# Side-chain swaps in a minibinder for a CENP-V/GFA protein

The target is a bacterial CENP-V/GFA domain-containing protein.

Target sequence: MAGFTGGCLCKAVTYKSNADPLMILNCHCENCRRLTGSVFGTNLFVPENQLQFDGEVTTFRHKADSGNSMTRQFCTKCGTQLFGKSSGRHSVVSVRAGTVDDLNIIKPNMNVFTDSMVPSTPLDPNLPSATKMPPKLPGAN

Starting minibinder: GEEDDEDVTERFKRLTAKLQRLARRVLRKSGGSKKNSKFLRQKVQQALYYWLMYEMDAEEMFEAFLQ

Backbone model:
């Protein structure tokens, strides 16, 4: 069956995705570190229209380093961070990997924003990395 | 983008299959080594990442990585 479920620590918020993750990214950016209180954040990305949740979330809005508006959603009762979305590209939403019920699906594709990583963080050498900026496209001038 | 009349999942799957075909073609031309296979799989993932998060042309990104 495609998809996955999860929820916050206190179980007041639960969610379901009808789609498998498009990508799963370890994000080492400062925002993800501060938002999670962890060395890095692991995020599952699904189409926004495939994710449904029940329960009350609190919303925090901020700007990413890219200049995009970011929306972060937390369980109002226990504070677990659950979802994020950007005003930016393709209509996708991120789900914090640690809130997923079936841990076996959490297989990251890449490490991203590694320029901002905690120096002592071990990285899987079999995973590709992106430092922060996309490379310049051939012929873009 | 603003004119998404096609499901993002289906677009992602189609791009993945296309990039995988390109990678297999490149691998055949390069002798099929295990090291090249791993490198090409990683570049497919990087191209998909830039398409998904930055709406960059995935085929152009993949080709650029081979330079």
């Amino acid at each position: 069956m495609a998809g996955f479920t999860g929820g916050c620590l206190c179980k007041a918020v639960t969610y379901k995705s009808n789609a498998d993750p498009l990508m799963i990214l370890n994000c080492h950016c400062e925002n993800c570190r501060r938002l999670t209180g962890s060395v890095f954040g692991t995020n599952l990305f699904v189409p926004e229209n495939q994710l449904q949740f029940d329960g009350e979330v609190t919303t925090f809005r901020h700007k990413a380093d890219s200049g995009n508006s970011m929306t972060r959603q937390f369980c109002t009762k226990c504070g677990t961070q659950l979802f994020g979305k950007s005003s930016g590209r393709h209509s996708v939403v991120s789900v914090r990997a640690g809130t997923v019920d079936d841990l076996n699906i959490i297989k990251p594709n890449m490490n991203v924003f590694t320029d901002s990583m905690v120096p002592s963080t071990p990285l899987d050498p079999n995973l590709p990395s992106a430092t922060k900026m996309p490379p310049k496209l051939p012929g873009a001038n | 983008g603003e004119e998404d009349d096609e499901d993002v999942t289906e677009r992602f799957k189609r791009l993945t299959a296309k990039l995988q075909r390109l990678a297999r073609r490149v691998l055949r031309k390069s002798g099929g080594s295990k090291k090249n296979s791993k490198f090409l799989r990683q570049k497919v993932q990087q191209a998909l990442y830039y398409w998904l998060m930055y709406e960059m042309d995935a085929e152009e990104m993949f080709e650029a990585f081979l330079q």

All structures and binding changes here are computed predictions, not laboratory measurements.

## Round 1

In the binder, Gln42 and Gln46 hydrogen-bond to the target's backbone at Asn126 and Ser129, respectively, while Glu55 grazes target Arg89 and His90. Does Gln42Lys + Gln46Ile + Glu55Gln lose or gain predicted affinity?

It gains predicted affinity and becomes the reference. Lys42 bonds to the backbone of target Pro125, and Gln55 to that of target Gly88 and Arg89. Ile46 gives up the hydrogen bond but stays against target Met110 and Pro128, a nonpolar patch that may suit it. Any of these swaps could contribute.

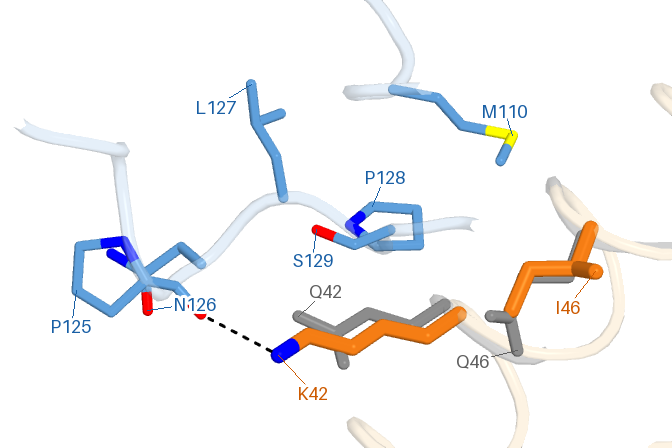
Gln42Lys and Gln46Ile beside target Met110, Pro125, Asn126 and Pro128, with old side chains gray, new ones orange and target residues blue. In every panel, a dashed line is a polar contact in that particular model; the text goes by what most predictions agree on, which may be fewer bonds.

## Round 2

Binder Lys42 bonds to target Pro125, Tyr50 rests on target Pro134, and Met61 touches target Pro135 and Leu137. What does Lys42Thr + Tyr50Phe + Met61His do to modelled affinity?

It sharply reduces modelled affinity, so the reference stands. Thr42 retains only target Pro128, Phe50 keeps target Pro134, and His61 touches only target Leu137. Threonine is probably too short to make lysine's backbone bond, though the other swaps may also matter.

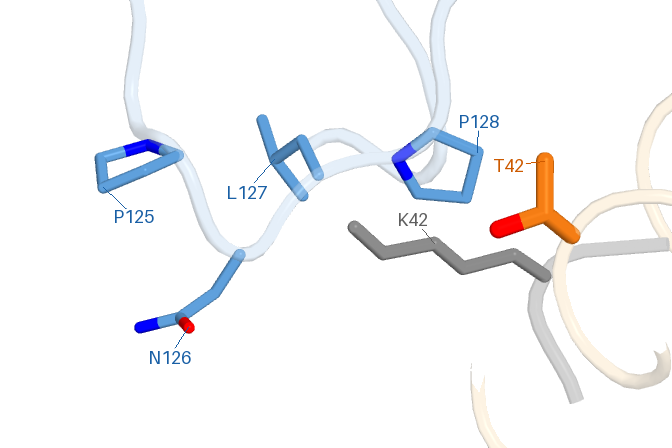
Lys42Thr beside target Pro125 through Pro128.

## Round 3

Binder Arg11 grazes target His90, Trp51 leans on that histidine, and Met61 meets target Pro135 and Leu137. Would Arg11His + Trp51His + Met61Val be expected to give a better binder?

Yes, it is predicted to bind better and becomes the reference. Neither new histidine makes a steady contact, and Val61 only skims the target. Elsewhere, binder Val8, Leu48 and Leu52 gain contacts with target Pro47, Met23 and Phe45, respectively, while some others disappear. Smaller side chains may let the nonpolar face settle more snugly.

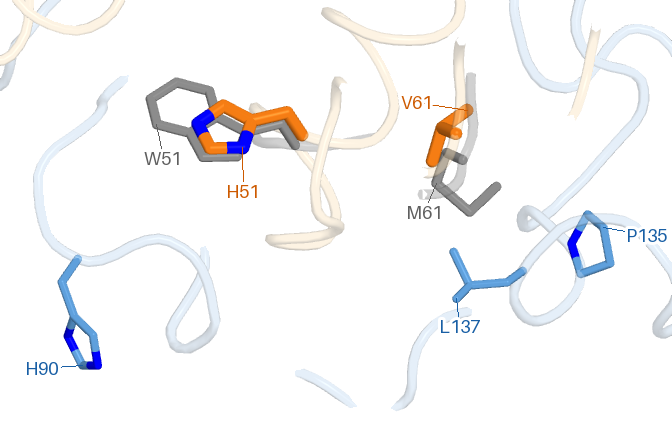
Met61Val and Trp51His with target His90, Pro135 and Leu137.

## Round 4

Binder Glu2 has no steady contact, Thr9 skims target Ala19, Leu22 and Pro47, and Ala64 touches target Pro138. Is Glu2Pro + Thr9Glu + Ala64Ser predicted to lose or gain affinity?

Neither: predicted affinity is about the same, and the reference stays. Glu9 remains in glancing contact, while Ser64 leaves target Pro138 and brushes target Leu137. These positions seem peripheral enough to accept polar side chains.

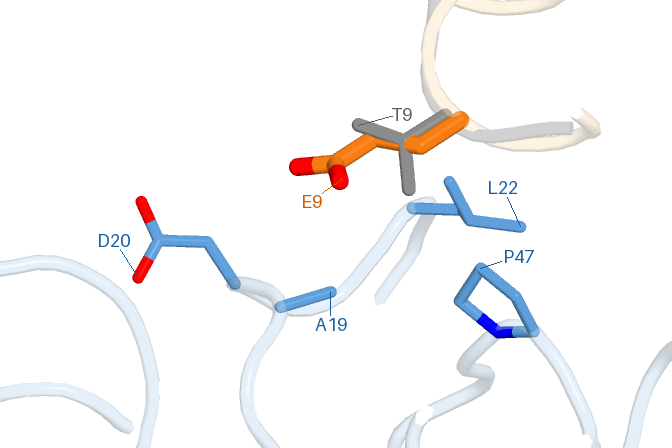
Thr9Glu near target Ala19, Asp20, Leu22 and Pro47.

## Round 5

Binder Lys38 and Lys42 hydrogen-bond to target Asn126 and Pro125, respectively, and Ala64 meets target Pro138. How does Lys38Gly + Lys42Leu + Ala64Trp affect computed affinity?

Computed affinity falls steeply. Both hydrogen bonds vanish, and Trp64 lies against target Pro135 and Leu137. Losing the polar hold on the target's loop is a plausible cause, and glycine may also loosen the binder's second helix.

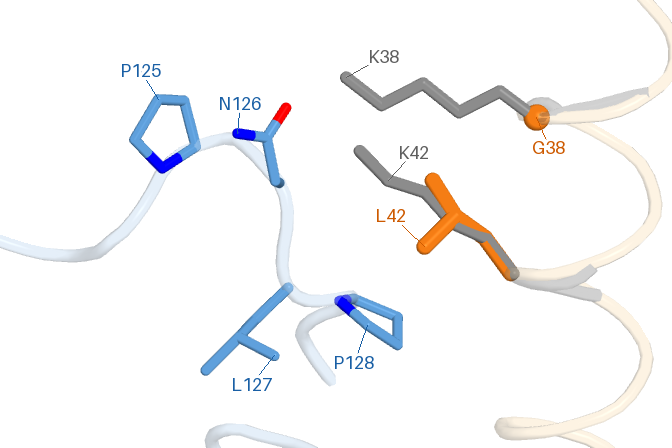
Lys42Leu and Lys38Gly beside target Pro125 through Pro128.

## Round 6

Binder Asp5 grazes target Asn49, Tyr50 touches target Pro134, and Met56 meets target Pro134 and Leu137. Would Asp5Leu + Tyr50Trp + Met56Tyr make a better predicted binder?

No, it is predicted to bind worse. Leu5 has no steady contact, and the bulkier rings keep the same partners. Binder Lys38 loses its bond to target Asn126, and Ala64 leaves target Pro138. The added bulk may disturb the surrounding fit.

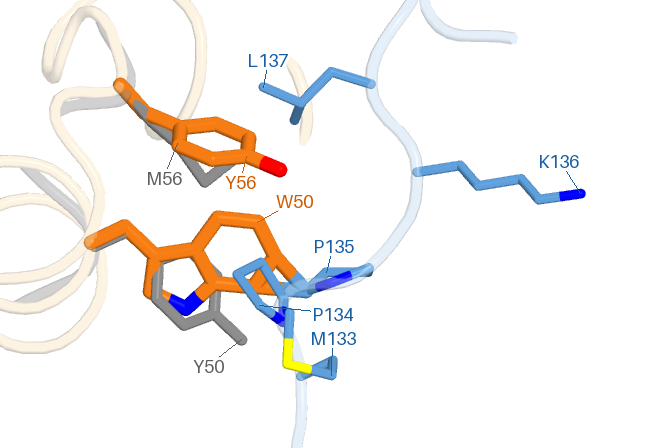
Met56Tyr and Tyr50Trp alongside target Met133 through Leu137.

## Round 7

Binder Tyr54 lies against target Met133 and Pro134, while Glu3 and Glu63 lack steady contacts. Does modelled affinity rise or fall with Glu3Asp + Tyr54Phe + Glu63Arg?

Modelled affinity holds about level, and the reference is kept. Phe54 touches the same residues, suggesting that the ring does the work and the hydroxyl is dispensable.

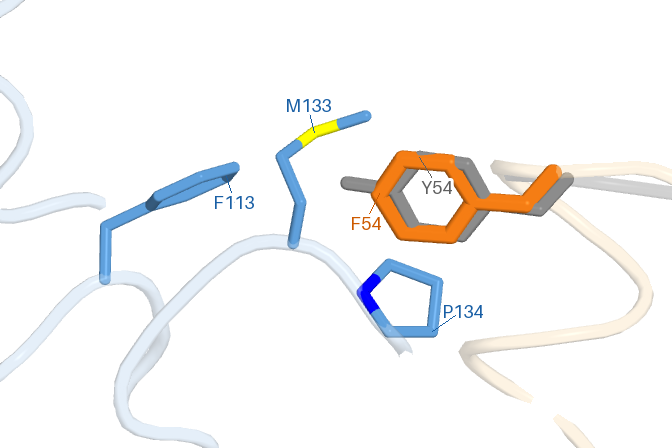
Tyr54Phe with target Phe113, Met133 and Pro134.

## Round 8

Binder Tyr49 nestles among target Met23, Leu25, Met110 and Val112. Binder Val61 skims target Leu137 and Pro138, and Glu2 has no steady partner. What does Glu2Gln + Tyr49Leu + Val61Ile do to predicted affinity?

It greatly reduces predicted affinity. The binder can no longer be placed reliably, so its new contacts are unknown. Tyr49Leu is the likeliest cause, since leucine may be too small to span these nonpolar strand residues, but it is not tested alone.

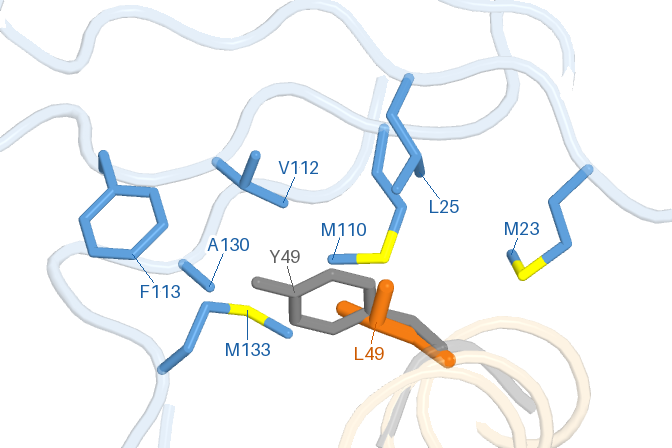
Tyr49Leu with target Met23, Leu25, Met110 and Val112.

## Round 9

Binder Lys42 bonds to target Pro125, Ile46 covers target Met110 and Pro128, and Met56 meets target Pro134 and Leu137. Is Lys42Gln + Ile46Gln + Met56Glu expected to be a better binder?

No, it is expected to bind worse. Gln46 recovers its bond to target Ser129, but Gln42 makes none and Glu56 loses target Pro134. Undoing the earlier swaps may cost something, as may putting a charge beside nonpolar residues.

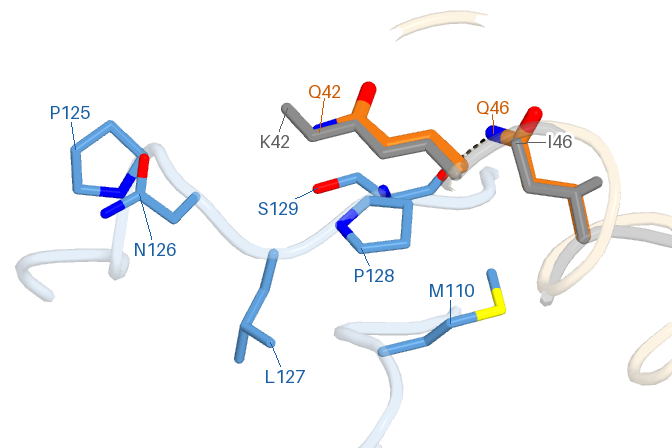
Lys42Gln and Ile46Gln near target Met110, Pro125, Pro128 and Ser129.

## Round 10

Binder Thr9 brushes target Ala19, Leu22 and Pro47, Lys38 bonds to target Asn126, and Met56 touches target Pro134 and Leu137. Does Thr9Phe + Lys38Ser + Met56Leu gain or lose computed affinity?

It loses computed affinity. Phe9 settles on target Ala19 and Asp20, but Ser38 has no steady contact and Leu56 only grazes target Pro134. Serine's short reach may matter, as may an aromatic ring beside an acidic residue.

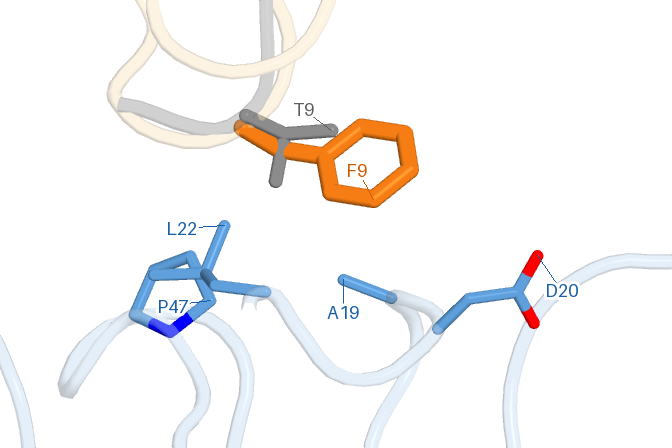
Thr9Phe near target Ala19, Asp20, Leu22 and Pro47.

## Round 11

Binder Glu2 lacks a steady partner, Glu6 grazes target Asn49, and Thr9 skims target Ala19, Leu22 and Pro47. What happens to modelled affinity with Glu2Asp + Glu6Phe + Thr9Trp?

Modelled affinity drops sharply. Trp9 reaches target Ala2, Ala19 and Asp20, while binder Asp2 and Phe6 make no lasting contact. The contacts do not explain so large a loss.

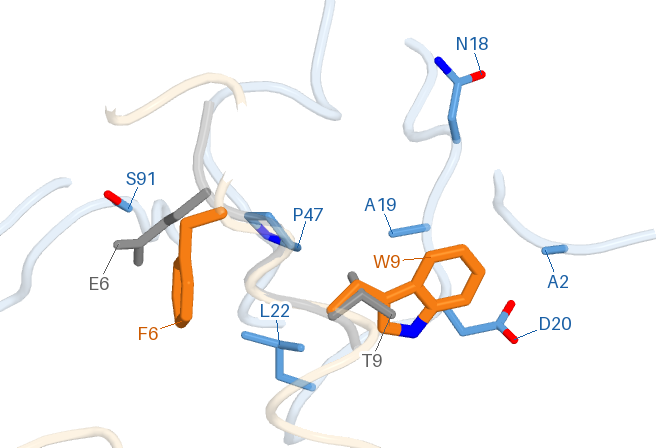
Thr9Trp and Glu6Phe with target Ala2, Ala19, Asp20 and Pro47.

## Round 12

Binder Val8 touches target Pro47, Gln45 hydrogen-bonds to target Asn109, and Leu52 sits among target Leu22, Met23, Phe45 and Val92. Would Val8Tyr + Gln45Ile + Leu52Trp improve predicted binding?

No, predicted binding is far worse. Tyr8 shifts to target Leu22, His90 and Val92, and Ile45 cannot make the hydrogen bond. Trp52 trades target Leu22 and Met23 for Leu25, while binder Met53 loses target Leu25 and Phe45. Tryptophan may crowd a site that leucine fits.

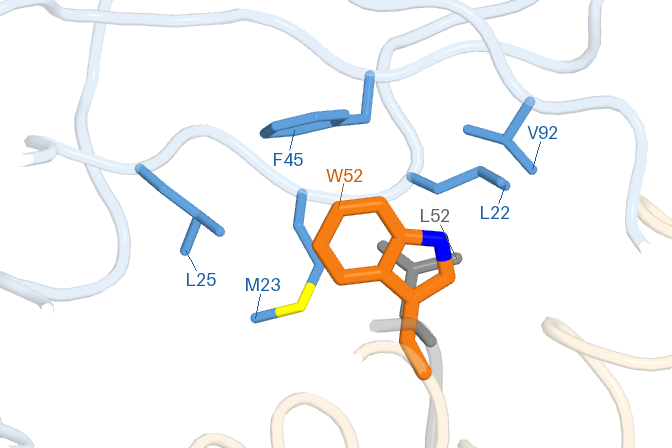
Leu52Trp among target Leu22, Met23, Leu25, Phe45 and Val92.

## Round 13

Binder Phe12 covers target Leu22 and Met23, Ile46 meets target Met110 and Pro128, and Ala64 touches target Pro138. Does Phe12Arg + Ile46Thr + Ala64Ser lose or gain predicted affinity?

It loses predicted affinity. Arg12 bonds to the backbone of target Leu22 but leaves Met23, Thr46 loses target Pro128, and Ser64 only brushes target Leu137. Since Ala64Ser is tolerated in round 4, reduced nonpolar contact at binder positions 12 and 46 is the likelier cause.

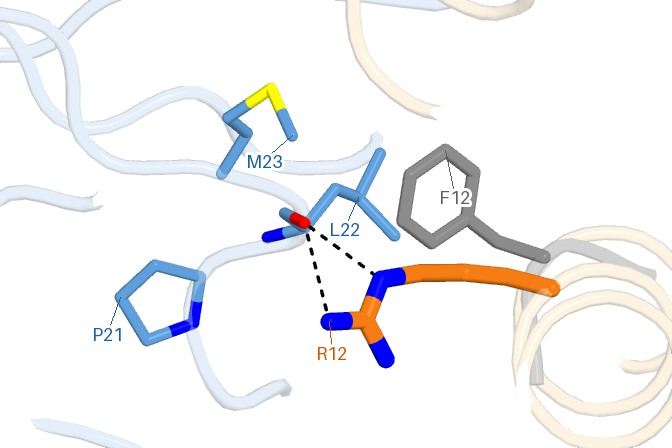
Phe12Arg beside target Pro21, Leu22 and Met23.

## Round 14

Binder Lys42 bonds to target Pro125, Ile46 touches target Met110 and Pro128, and Leu52 fills the patch around target Phe45. What does Lys42Ile + Ile46Leu + Leu52Tyr do to computed affinity?

It reduces computed affinity severely. The binder shifts: Ile42 loses the backbone bond, Leu46 trades target Pro128 for Ala130, and Tyr52 retains only target Val92. Binder Lys38 and Gln45 also lose their hydrogen bonds. The reshaped second helix probably cannot seat as before.

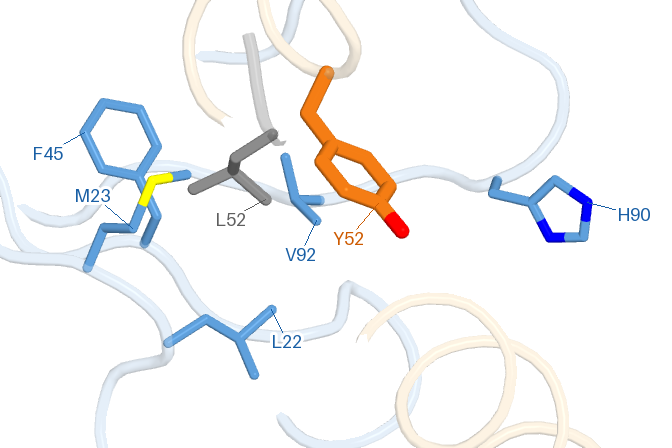
Leu52Tyr with target Leu22, Met23, Phe45, His90 and Val92.

## Round 15

Binder Met56 touches target Pro134 and Leu137, Glu60 grazes that leucine, and Glu3 has no steady contact. Would Glu3Asp + Met56Gln + Glu60Ala give a better predicted binder?

No, the prediction is for a roughly equivalent binder, and the reference stays. Gln56 hydrogen-bonds to the backbone of target Pro135, perhaps offsetting the lost nonpolar contacts. Binder Asp3 and Ala60 have no steady partners.

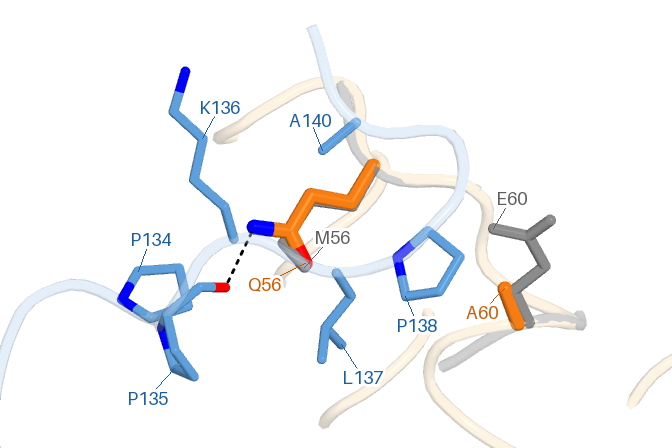
Met56Gln and Glu60Ala alongside target Pro134 through Pro138.

## Round 16

Binder Val8 touches target Pro47, Lys42 bonds to target Pro125, and Leu48 rests on target Met23. Is Val8Glu + Lys42Arg + Leu48Glu modelled to gain or lose affinity?

The modelled loss is large. Arg42 bonds to the backbone of target Pro125 and Asn126, and Glu8 meets target Pro47 and Ser91. However, Glu48 hardly reaches target Met23, and binder Gln45 loses its bond. Placing acidic groups against nonpolar residues seems more likely to hurt than the arginine does.

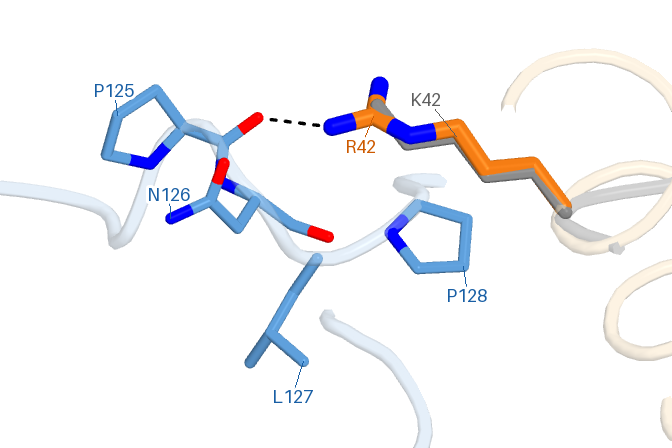
Lys42Arg beside target Pro125 through Pro128.

## Round 17

Binder Phe12 lies on target Leu22 and Met23, Ala64 touches target Pro138, and Glu2 lacks a steady partner. How does Glu2Arg + Phe12Ser + Ala64Tyr change predicted affinity?

Predicted affinity falls steeply, and the binder's placement is too uncertain to assign contacts. Removing the phenylalanine ring may uncover the target's nonpolar strand, though bulk at binder position 64 could also interfere.

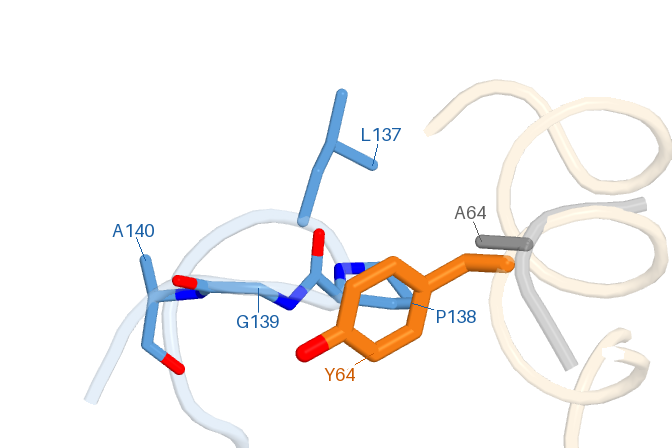
Ala64Tyr, with the variant laid onto the reference's pose, near target Leu137 through Ala140.

## What this target wants

The best design is the reference from round 3, carrying Arg11His + Gln42Lys + Gln46Ile + Trp51His + Glu55Gln + Met61Val. It is predicted to bind far better than the start, with a confidently modelled interface.

Final sequence: GEEDDEDVTEHFKRLTAKLQRLARRVLRKSGGSKKNSKFLRKKVQIALYYHLMYQMDAEEVFEAFLQ

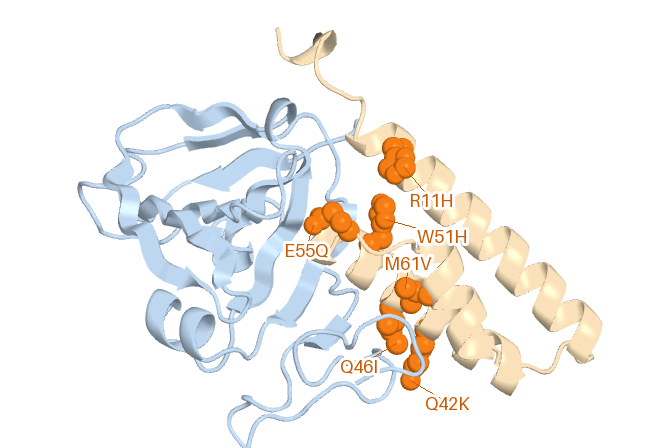
The final complex, with the target pale blue, the binder pale orange and side chains that differ from the start as orange spheres.

Because the swaps come in groups, preferences at single positions are inferences. The predictions favor a nonpolar binder face against the target's strands: aromatic rings at Phe12 and Tyr49, and aliphatic side chains at Val8, Ile46, Leu48, Leu52 and Met53. Beside that face, they favor long hydrogen-bond donors, with binder Lys38, Lys42 and Gln45 reaching target Asn126, Pro125 and Asn109. Near target Pro134, binder Tyr50 is retained, position 54 accepts tyrosine or phenylalanine, and position 56 accepts methionine or glutamine.

The predictions disfavor designs that lose the rings at binder positions 12 or 49, shorten the lysines at 38 or 42, or put charges on the nonpolar face. They also disfavor those with large aromatics at binder positions 9, 52, 56 or 64, even when new contacts appear.